# Mutating an antibody Fv against a Globicatella DUF2922 protein

Our target is the DUF2922 domain-containing protein from Globicatella: MAEVTTTNLELQIKNAAGKAKVVRVPEPSLGLDRVTTEKAAQDLIEANIFVDDSGDPYVTNVGARYVKRTVDEIYNVENEPAV

Here is our starting Fv, numbered sequentially along each chain: VH: QVQLQESGPGLVKPSETLSLTCTVSGGSGSISYFALGWIRQPPGKGLEWIGSIFFNGITYYNPSLKSRVTISVDTSKNQFSLKMNSMTAADTAVYYCARDGGIILNGLILYPDQGIRYWGQGTLVTVSS VL: QSALTQPPSVSGAPGQRVAISCTGSSANIEGGNDVHWYQQLPRTAPKLLIYGSSYRASGVPDRFSGSQSGTSASLVITGLQPEDEADYFCQSFDERTYALVFGTGTKVTVL

Every structure and outcome we discuss is a computed prediction, unconfirmed by experiment.

## Heavy-chain F34Y with light-chain Y98H

Heavy-chain F34Y with light-chain Y98H is expected to lower affinity for the target. In CDR-H1, tyrosine trades packing against target I49 and F50 for a hydrogen bond to the I49 backbone. In CDR-L3, the smaller histidine keeps target P26 but loses E27. Either mutation could be responsible, and the starting design remains our running best.

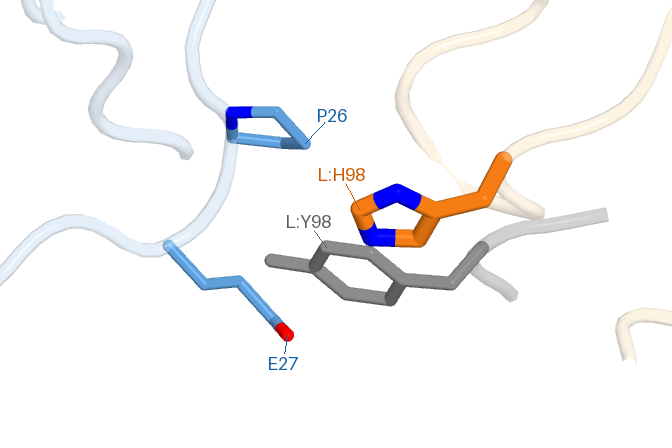
Light-chain Y98H beside target P26 and E27, with the old side chain gray, the new one orange and the target's residues blue. In every panel, a dashed line is a polar contact in that particular model; the text follows the consensus of the predictions, so the two can differ.

## Heavy-chain S28G/S30I/D113E

Introducing heavy-chain S28G/S30I/D113E is predicted to weaken binding. G28 lacks the serine's hydrogen bonds to target D52, and I30 only grazes target I49. In CDR-H3, the longer E113 moves its salt bridge from target K21 to R24. We cannot separate these effects, and we keep none of the mutations.

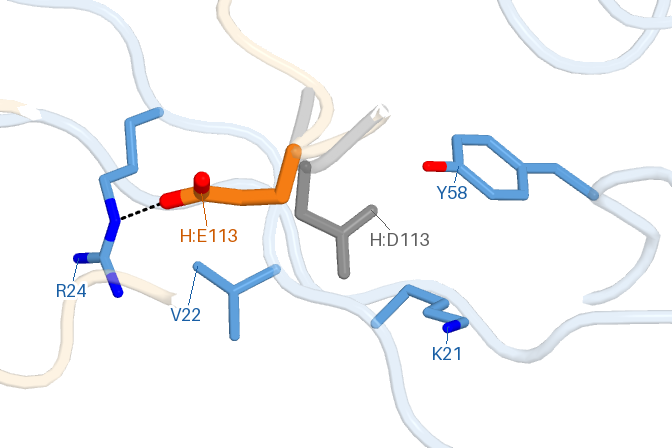
Heavy-chain D113E with target K21, V22, R24 and Y58.

## Light-chain G31A

Modeling suggests that, with light-chain G31A, the binder roughly retains its affinity. The added methyl group in CDR-L1 rests against target R69, which glycine hardly reaches, and light-chain Y98 gains a hydrogen bond to target E27. The extra contacts bring no clear benefit, so glycine stays.

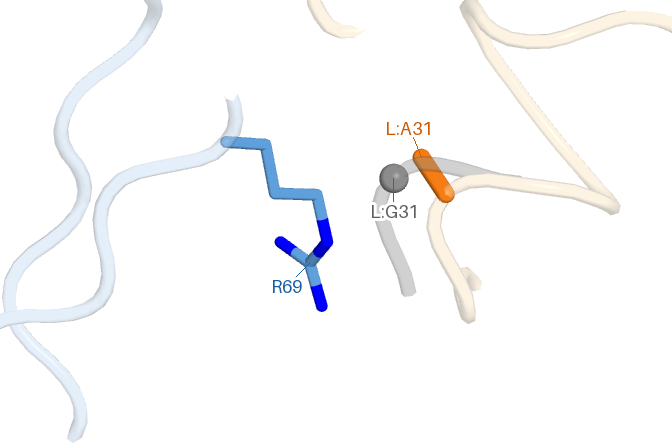
Light-chain G31A beside target R69.

## Heavy-chain F34W

In the heavy-chain F34W variant, predicted binding is stronger than in the running best. Curiously, tryptophan makes no consistent target contact where phenylalanine lay against I49 and F50, and heavy-chain V2 and S28 let go of target D52. The gains come elsewhere: heavy-chain I109 and light-chain F93 meet target P26, and light-chain E95 settles against target N8.

Perhaps the larger ring helps indirectly, by changing how the loops sit. We carry F34W forward.

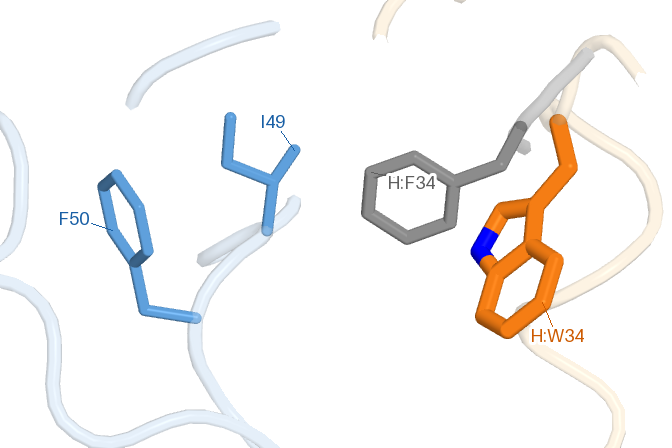
Heavy-chain F34W with target I49 and F50.

## Light-chain G31A on the heavy-chain F34W background

We assess light-chain G31A again, and now the binder is predicted to underperform the running best. Here the glycine backbone hydrogen-bonds to target R69, while alanine only brushes that residue. Having a bond to lose may explain why a previously neutral mutation now carries a cost. We keep glycine.

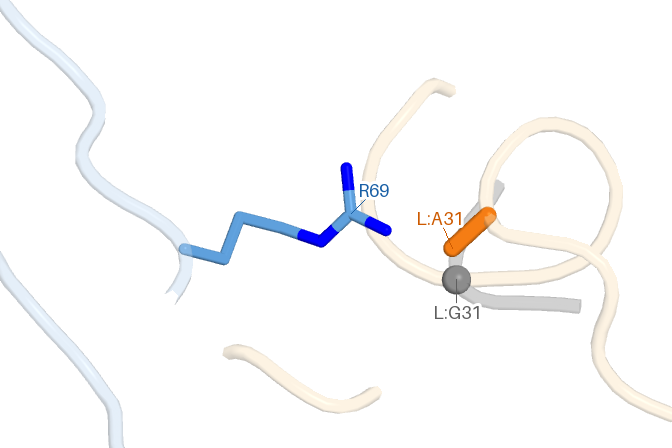
Light-chain G31A next to target R69.

## Heavy-chain P112Q/Y118I with light-chain F93L

Heavy-chain P112Q/Y118I with light-chain F93L is expected to lower affinity sharply. In the running best, heavy-chain P112 sits against target V23 and Y58, light-chain F93 covers target P26, and heavy-chain Y118 has no stable partner. The variant cannot be placed reliably on the target, so disrupted nonpolar packing is only a guess. We discard it.

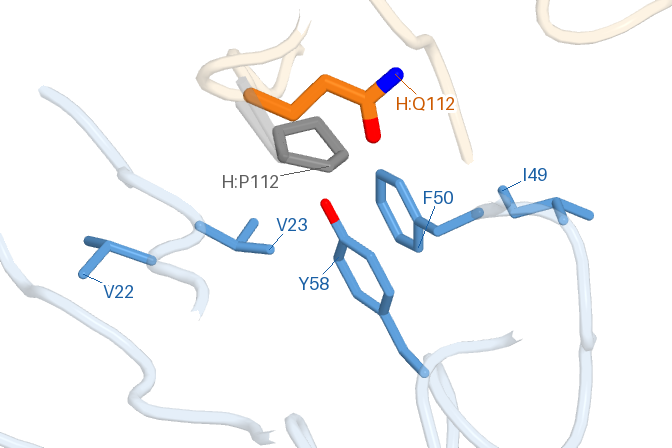
Heavy-chain P112Q with target V22, V23, I49, F50 and Y58.

## Heavy-chain S28N/I109V/P112Q

Introducing heavy-chain S28N/I109V/P112Q is predicted to reduce binding. Position 28 stays off the target, and V109 preserves the contact with target P26. Q112 exchanges proline's packing on target V23 and Y58 for contact with F50 and a hydrogen bond to Y58. A flexible, polar side chain may suit this patch less than a rigid ring, although P112Q is not tested alone. The running best stands.

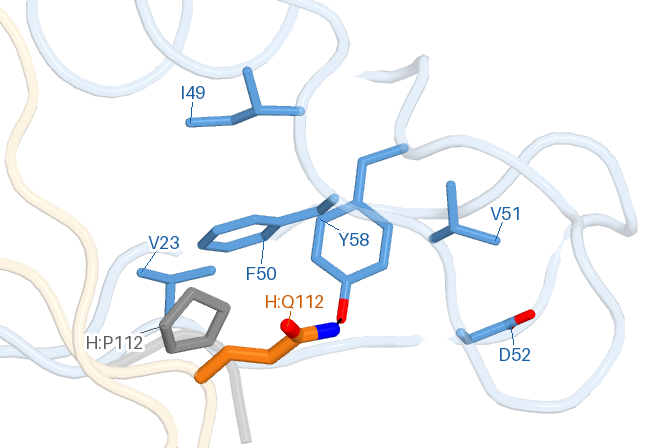
Heavy-chain P112Q among target V23, I49, F50 and Y58.

## Heavy-chain I109V/P112W with light-chain G32H

Modeling suggests that, with heavy-chain I109V/P112W and light-chain G32H, the binder loses much of its affinity. No trustworthy arrangement emerges, so we cannot read the new contacts. Tryptophan may crowd the proline's site at target V23 and Y58, or histidine may disturb the glycine's backbone hydrogen bond to target R24. We leave all three behind.

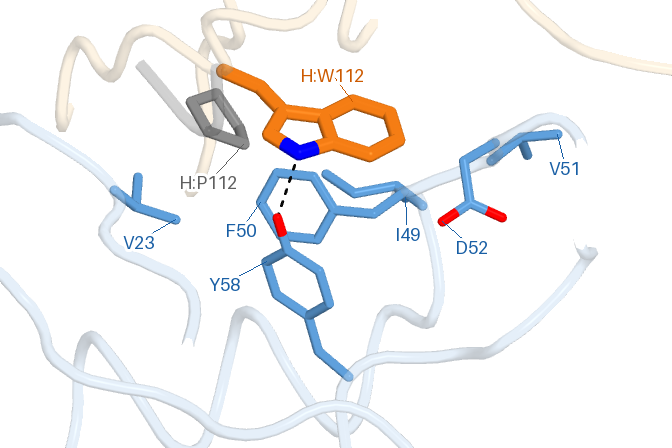
Heavy-chain P112W among target V23, I49, F50 and Y58.

## Heavy-chain L105T/N106E with light-chain E95Y

In the variant carrying heavy-chain L105T/N106E and light-chain E95Y, predicted binding is far weaker than in the running best. Along the target's helix, threonine leaves leucine's nonpolar partners, L44 and A47, for A40 and D43. Heavy-chain E106 forms a salt bridge with target K39, but puts negative charge beside target D43, where asparagine made a hydrogen bond.

Light-chain Y95 lies against target R24 and P26, giving up the R24 salt bridge and a hydrogen bond to N8. Repulsion and lost contacts could both contribute, and we drop the variant.

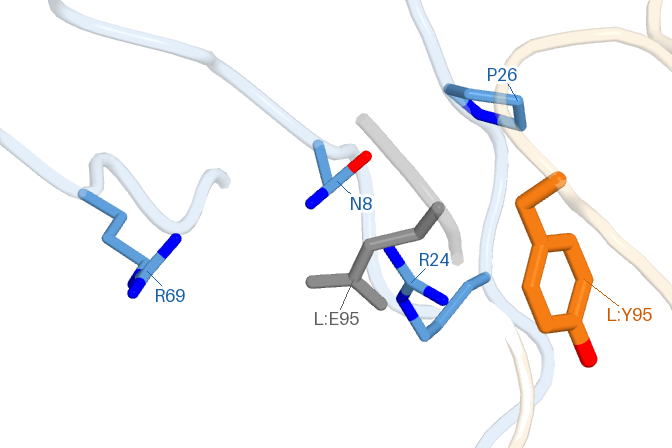
Light-chain E95Y with target N8, R24, P26 and R69.

## Heavy-chain R117P with light-chain E95D

We assess heavy-chain R117P with light-chain E95D, and the binder is predicted to fall short of the running best. Proline cannot replace arginine's salt bridge to target D53, and it may also constrain CDR-H3. The shorter aspartate still hydrogen-bonds to target N8 but no longer reaches R24. Two charge pairs vanish together, so we cannot assign the cost, and we keep neither mutation.

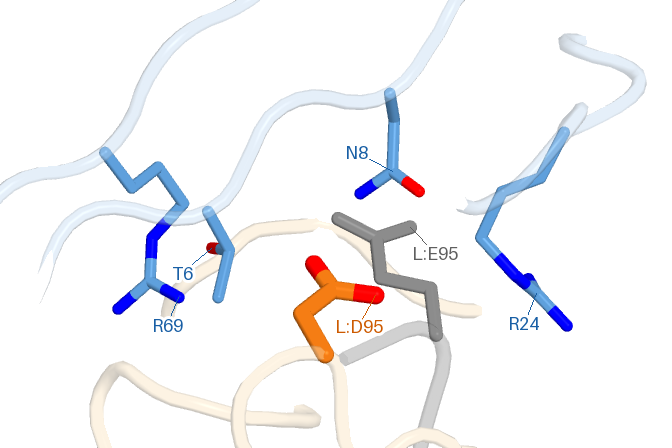
Light-chain E95D with target T6, N8, R24 and R69.

## Heavy-chain N106S

Heavy-chain N106S is expected to lower affinity for the target. Serine keeps the hydrogen bond to target D43 and adds contact with A40, so the local picture does not explain the loss. Further along the loop, heavy-chain Q114 loses its hydrogen bond to target Y58, which might matter, though other contacts are gained. The running best is unchanged.

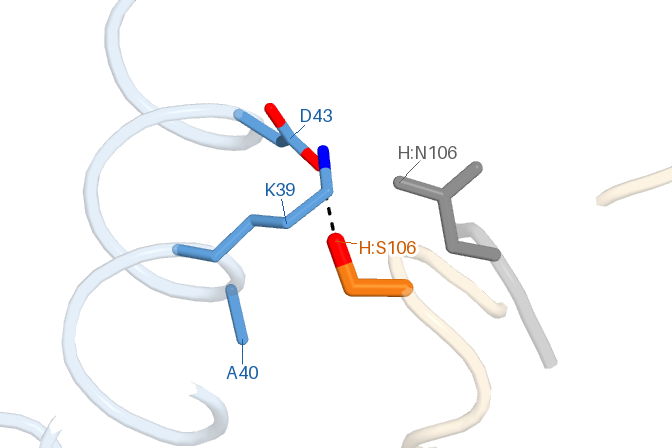
Heavy-chain N106S beside target K39, A40 and D43.

## Heavy-chain Y111R/P112S/R117H

Introducing heavy-chain Y111R/P112S/R117H is predicted to weaken binding greatly. R111 keeps the backbone-to-backbone hydrogen bond with target R24, which needs no particular side chain. But S112 only skims target V22 and Y58, losing the proline's packing, and H117 forfeits the salt bridge to target D53. Those losses echo earlier variants and plausibly add up. We take nothing forward.

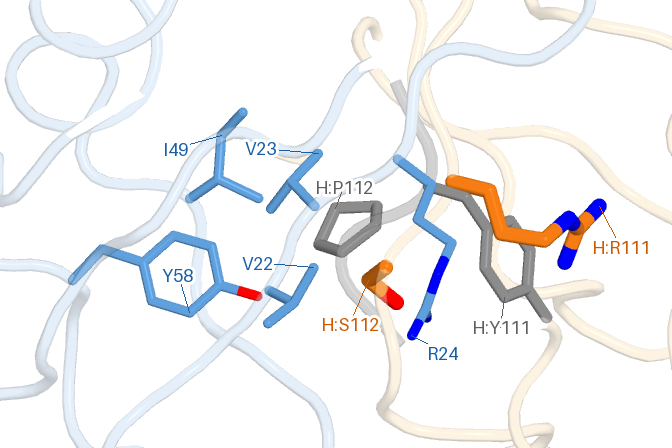
Heavy-chain Y111R/P112S with target V22, V23, R24, I49 and Y58.

## Heavy-chain L105I with light-chain Y51F

Modeling suggests that, with heavy-chain L105I and light-chain Y51F, the binder loses affinity. Isoleucine, branching nearer the backbone, touches target D43 and L44 instead of L44 and A47. The framework phenylalanine meets target F50, D53 and G55, where tyrosine had no lasting contact. Amid other shifts, heavy-chain Y33 leaves target I49 and light-chain E95 loses its hydrogen bond to target N8. This mixture offers no single cause, and we set the pair aside.

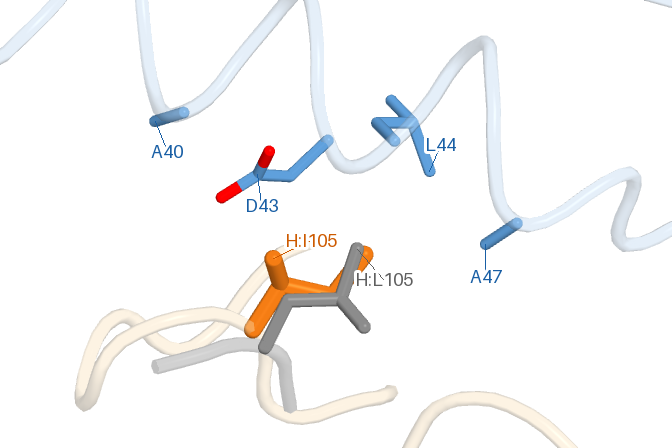
Heavy-chain L105I with target A40, D43, L44 and A47.

## Heavy-chain I109P/Q114E with light-chain E95Q

In the variant carrying heavy-chain I109P/Q114E and light-chain E95Q, predicted binding is stronger than in the running best. Heavy-chain E114 preserves glutamine's packing on target F50 and hydrogen bond to Y58, while its charge adds a salt bridge to K21. Heavy-chain P109 only grazes target R24, V25 and P26, where isoleucine rested on P26. Light-chain Q95 leaves target N8 and R24 for R69.

The whole binder also shifts, bringing heavy-chain Y60 and Y111 onto target P26. The new charge pair and a stiffer loop are both plausible explanations, but neither is isolated. All three mutations join the running best.

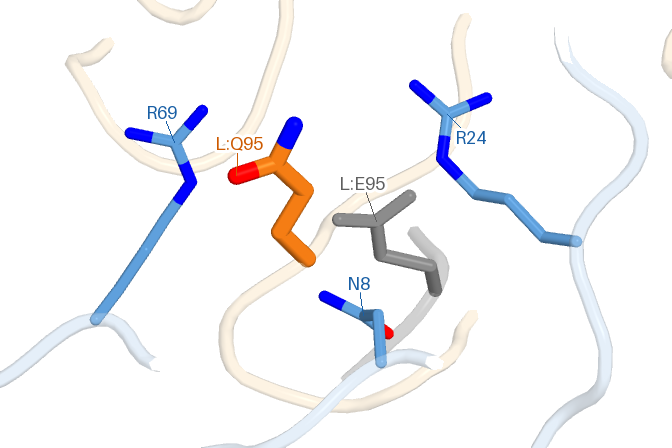
Light-chain E95Q with target N8, R24 and R69.

## Light-chain R96I

We assess light-chain R96I, and the binder is predicted to perform much like the running best. This CDR-L3 position swaps a salt bridge with target E73 for packing against R69, while light-chain D34 and G52 pick up polar contacts with target K19. Gains and losses appear to balance, so we retain arginine.

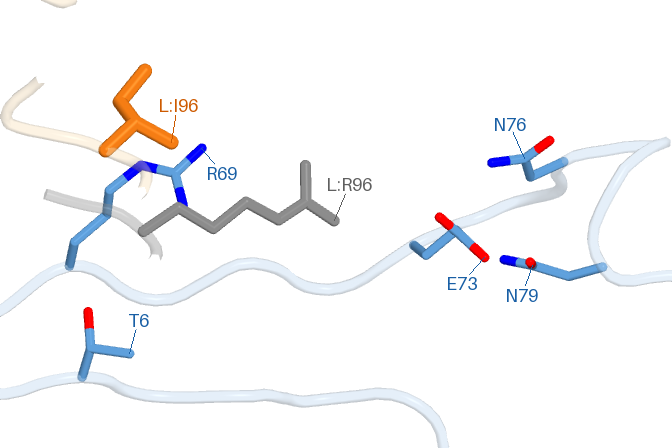
Light-chain R96I with target T6, R69, E73, N76 and N79.

## Heavy-chain L110D with light-chain G31Q

Heavy-chain L110D with light-chain G31Q is expected to lower affinity severely. The leucine in CDR-H3 rests against target L44, whereas the glycine scarcely meets target R69. The modeled complex is too uncertain to show new contacts. Placing a carboxylate against a hydrophobic surface is the likelier problem, though G31Q may contribute. We reject the pair.

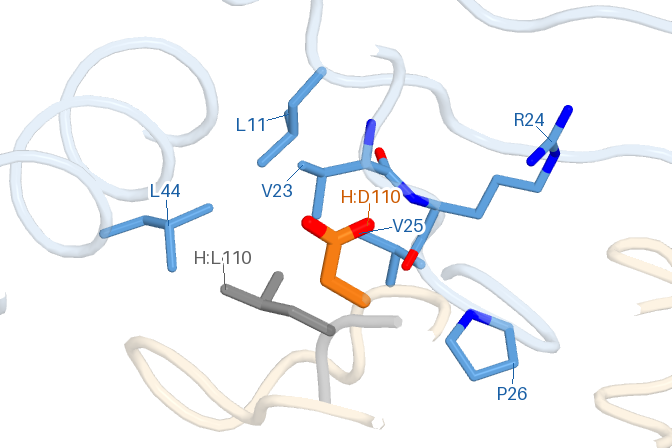
Heavy-chain L110D, overlaid on the running best's pose, with target L11, V23, R24, V25, P26 and L44.

## Heavy-chain Y60D/L105I

Introducing heavy-chain Y60D/L105I is predicted to reduce binding. In CDR-H2, the tyrosine ring lies against target P26 and E27, while aspartate hardly reaches P26 and is a poor chemical partner for E27. I105 keeps target D43 and L44 but again misses A47. Thinner packing at either site could explain the result, and the running best stays.

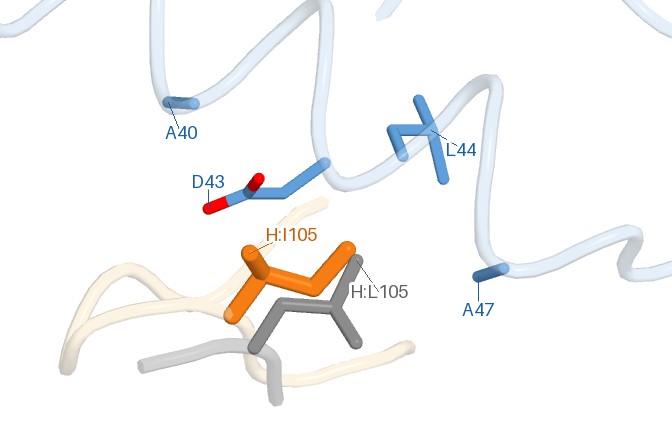
Heavy-chain L105I beside target A40, D43, L44 and A47.

## Heavy-chain I104Y/N106S

Modeling suggests that, with heavy-chain I104Y/N106S, the binder gains affinity. Position 104 makes no persistent target contact before or after. S106 again keeps the hydrogen bond to target D43 and adds A40. Elsewhere, heavy-chain P109 takes over target V25 from heavy-chain L108, and light-chain Y51 hydrogen-bonds to the backbone of target G55.

Remember that N106S alone is unfavorable on an earlier background. The difference could come from an indirect effect of I104Y or from the mutations adopted since. We keep both.

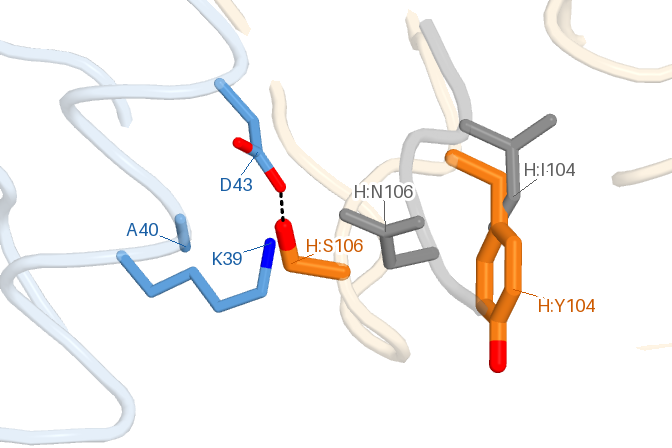
Heavy-chain I104Y/N106S with target K39, A40 and D43.

## Heavy-chain F34W/I104Y/N106S/I109P/Q114E with light-chain E95Q

These mutations together give our best design overall, with a confidently modeled interface and far better predicted binding than the start: VH: QVQLQESGPGLVKPSETLSLTCTVSGGSGSISYWALGWIRQPPGKGLEWIGSIFFNGITYYNPSLKSRVTISVDTSKNQFSLKMNSMTAADTAVYYCARDGGIYLSGLPLYPDEGIRYWGQGTLVTVSS VL: QSALTQPPSVSGAPGQRVAISCTGSSANIEGGNDVHWYQQLPRTAPKLLIYGSSYRASGVPDRFSGSQSGTSASLVITGLQPEDEADYFCQSFDQRTYALVFGTGTKVTVL

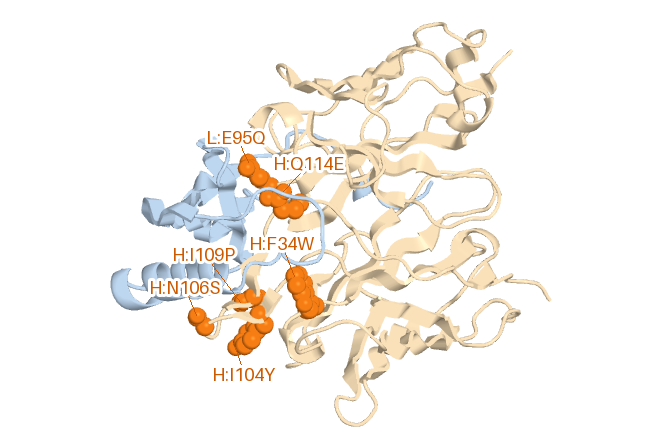
The whole final complex, with the target pale blue, the binder pale orange and the side chains that differ from the start as orange spheres.

So what does this target want? The predictions favor a CDR-H3 that lays nonpolar side chains on its hydrophobic surface: heavy-chain L105 and L110 on target L44, P109 on target V25, and P112 on target V23, I49 and Y58. Heavy-chain Y111 pairs its backbone with target R24. Aromatic rings surround this core, with heavy-chain Y60 and Y111 and light-chain Y98 at target P26, and heavy-chain W34 now reaching target I49.

They also favor matched polar partners: acidic heavy-chain E114 and light-chain D34 at target K21, basic heavy-chain R117 at target D53, and a neutral hydrogen-bond donor at heavy-chain 106 for target D43.

They disfavor variants that replace heavy-chain L105, P112 or R117, or that put an acid at heavy-chain 60, 106 or 110. Those mutations all come in combinations, so each warning is an inference. And since predicted effects can change with context, a mutation deserves a fresh assessment whenever the design around it changes.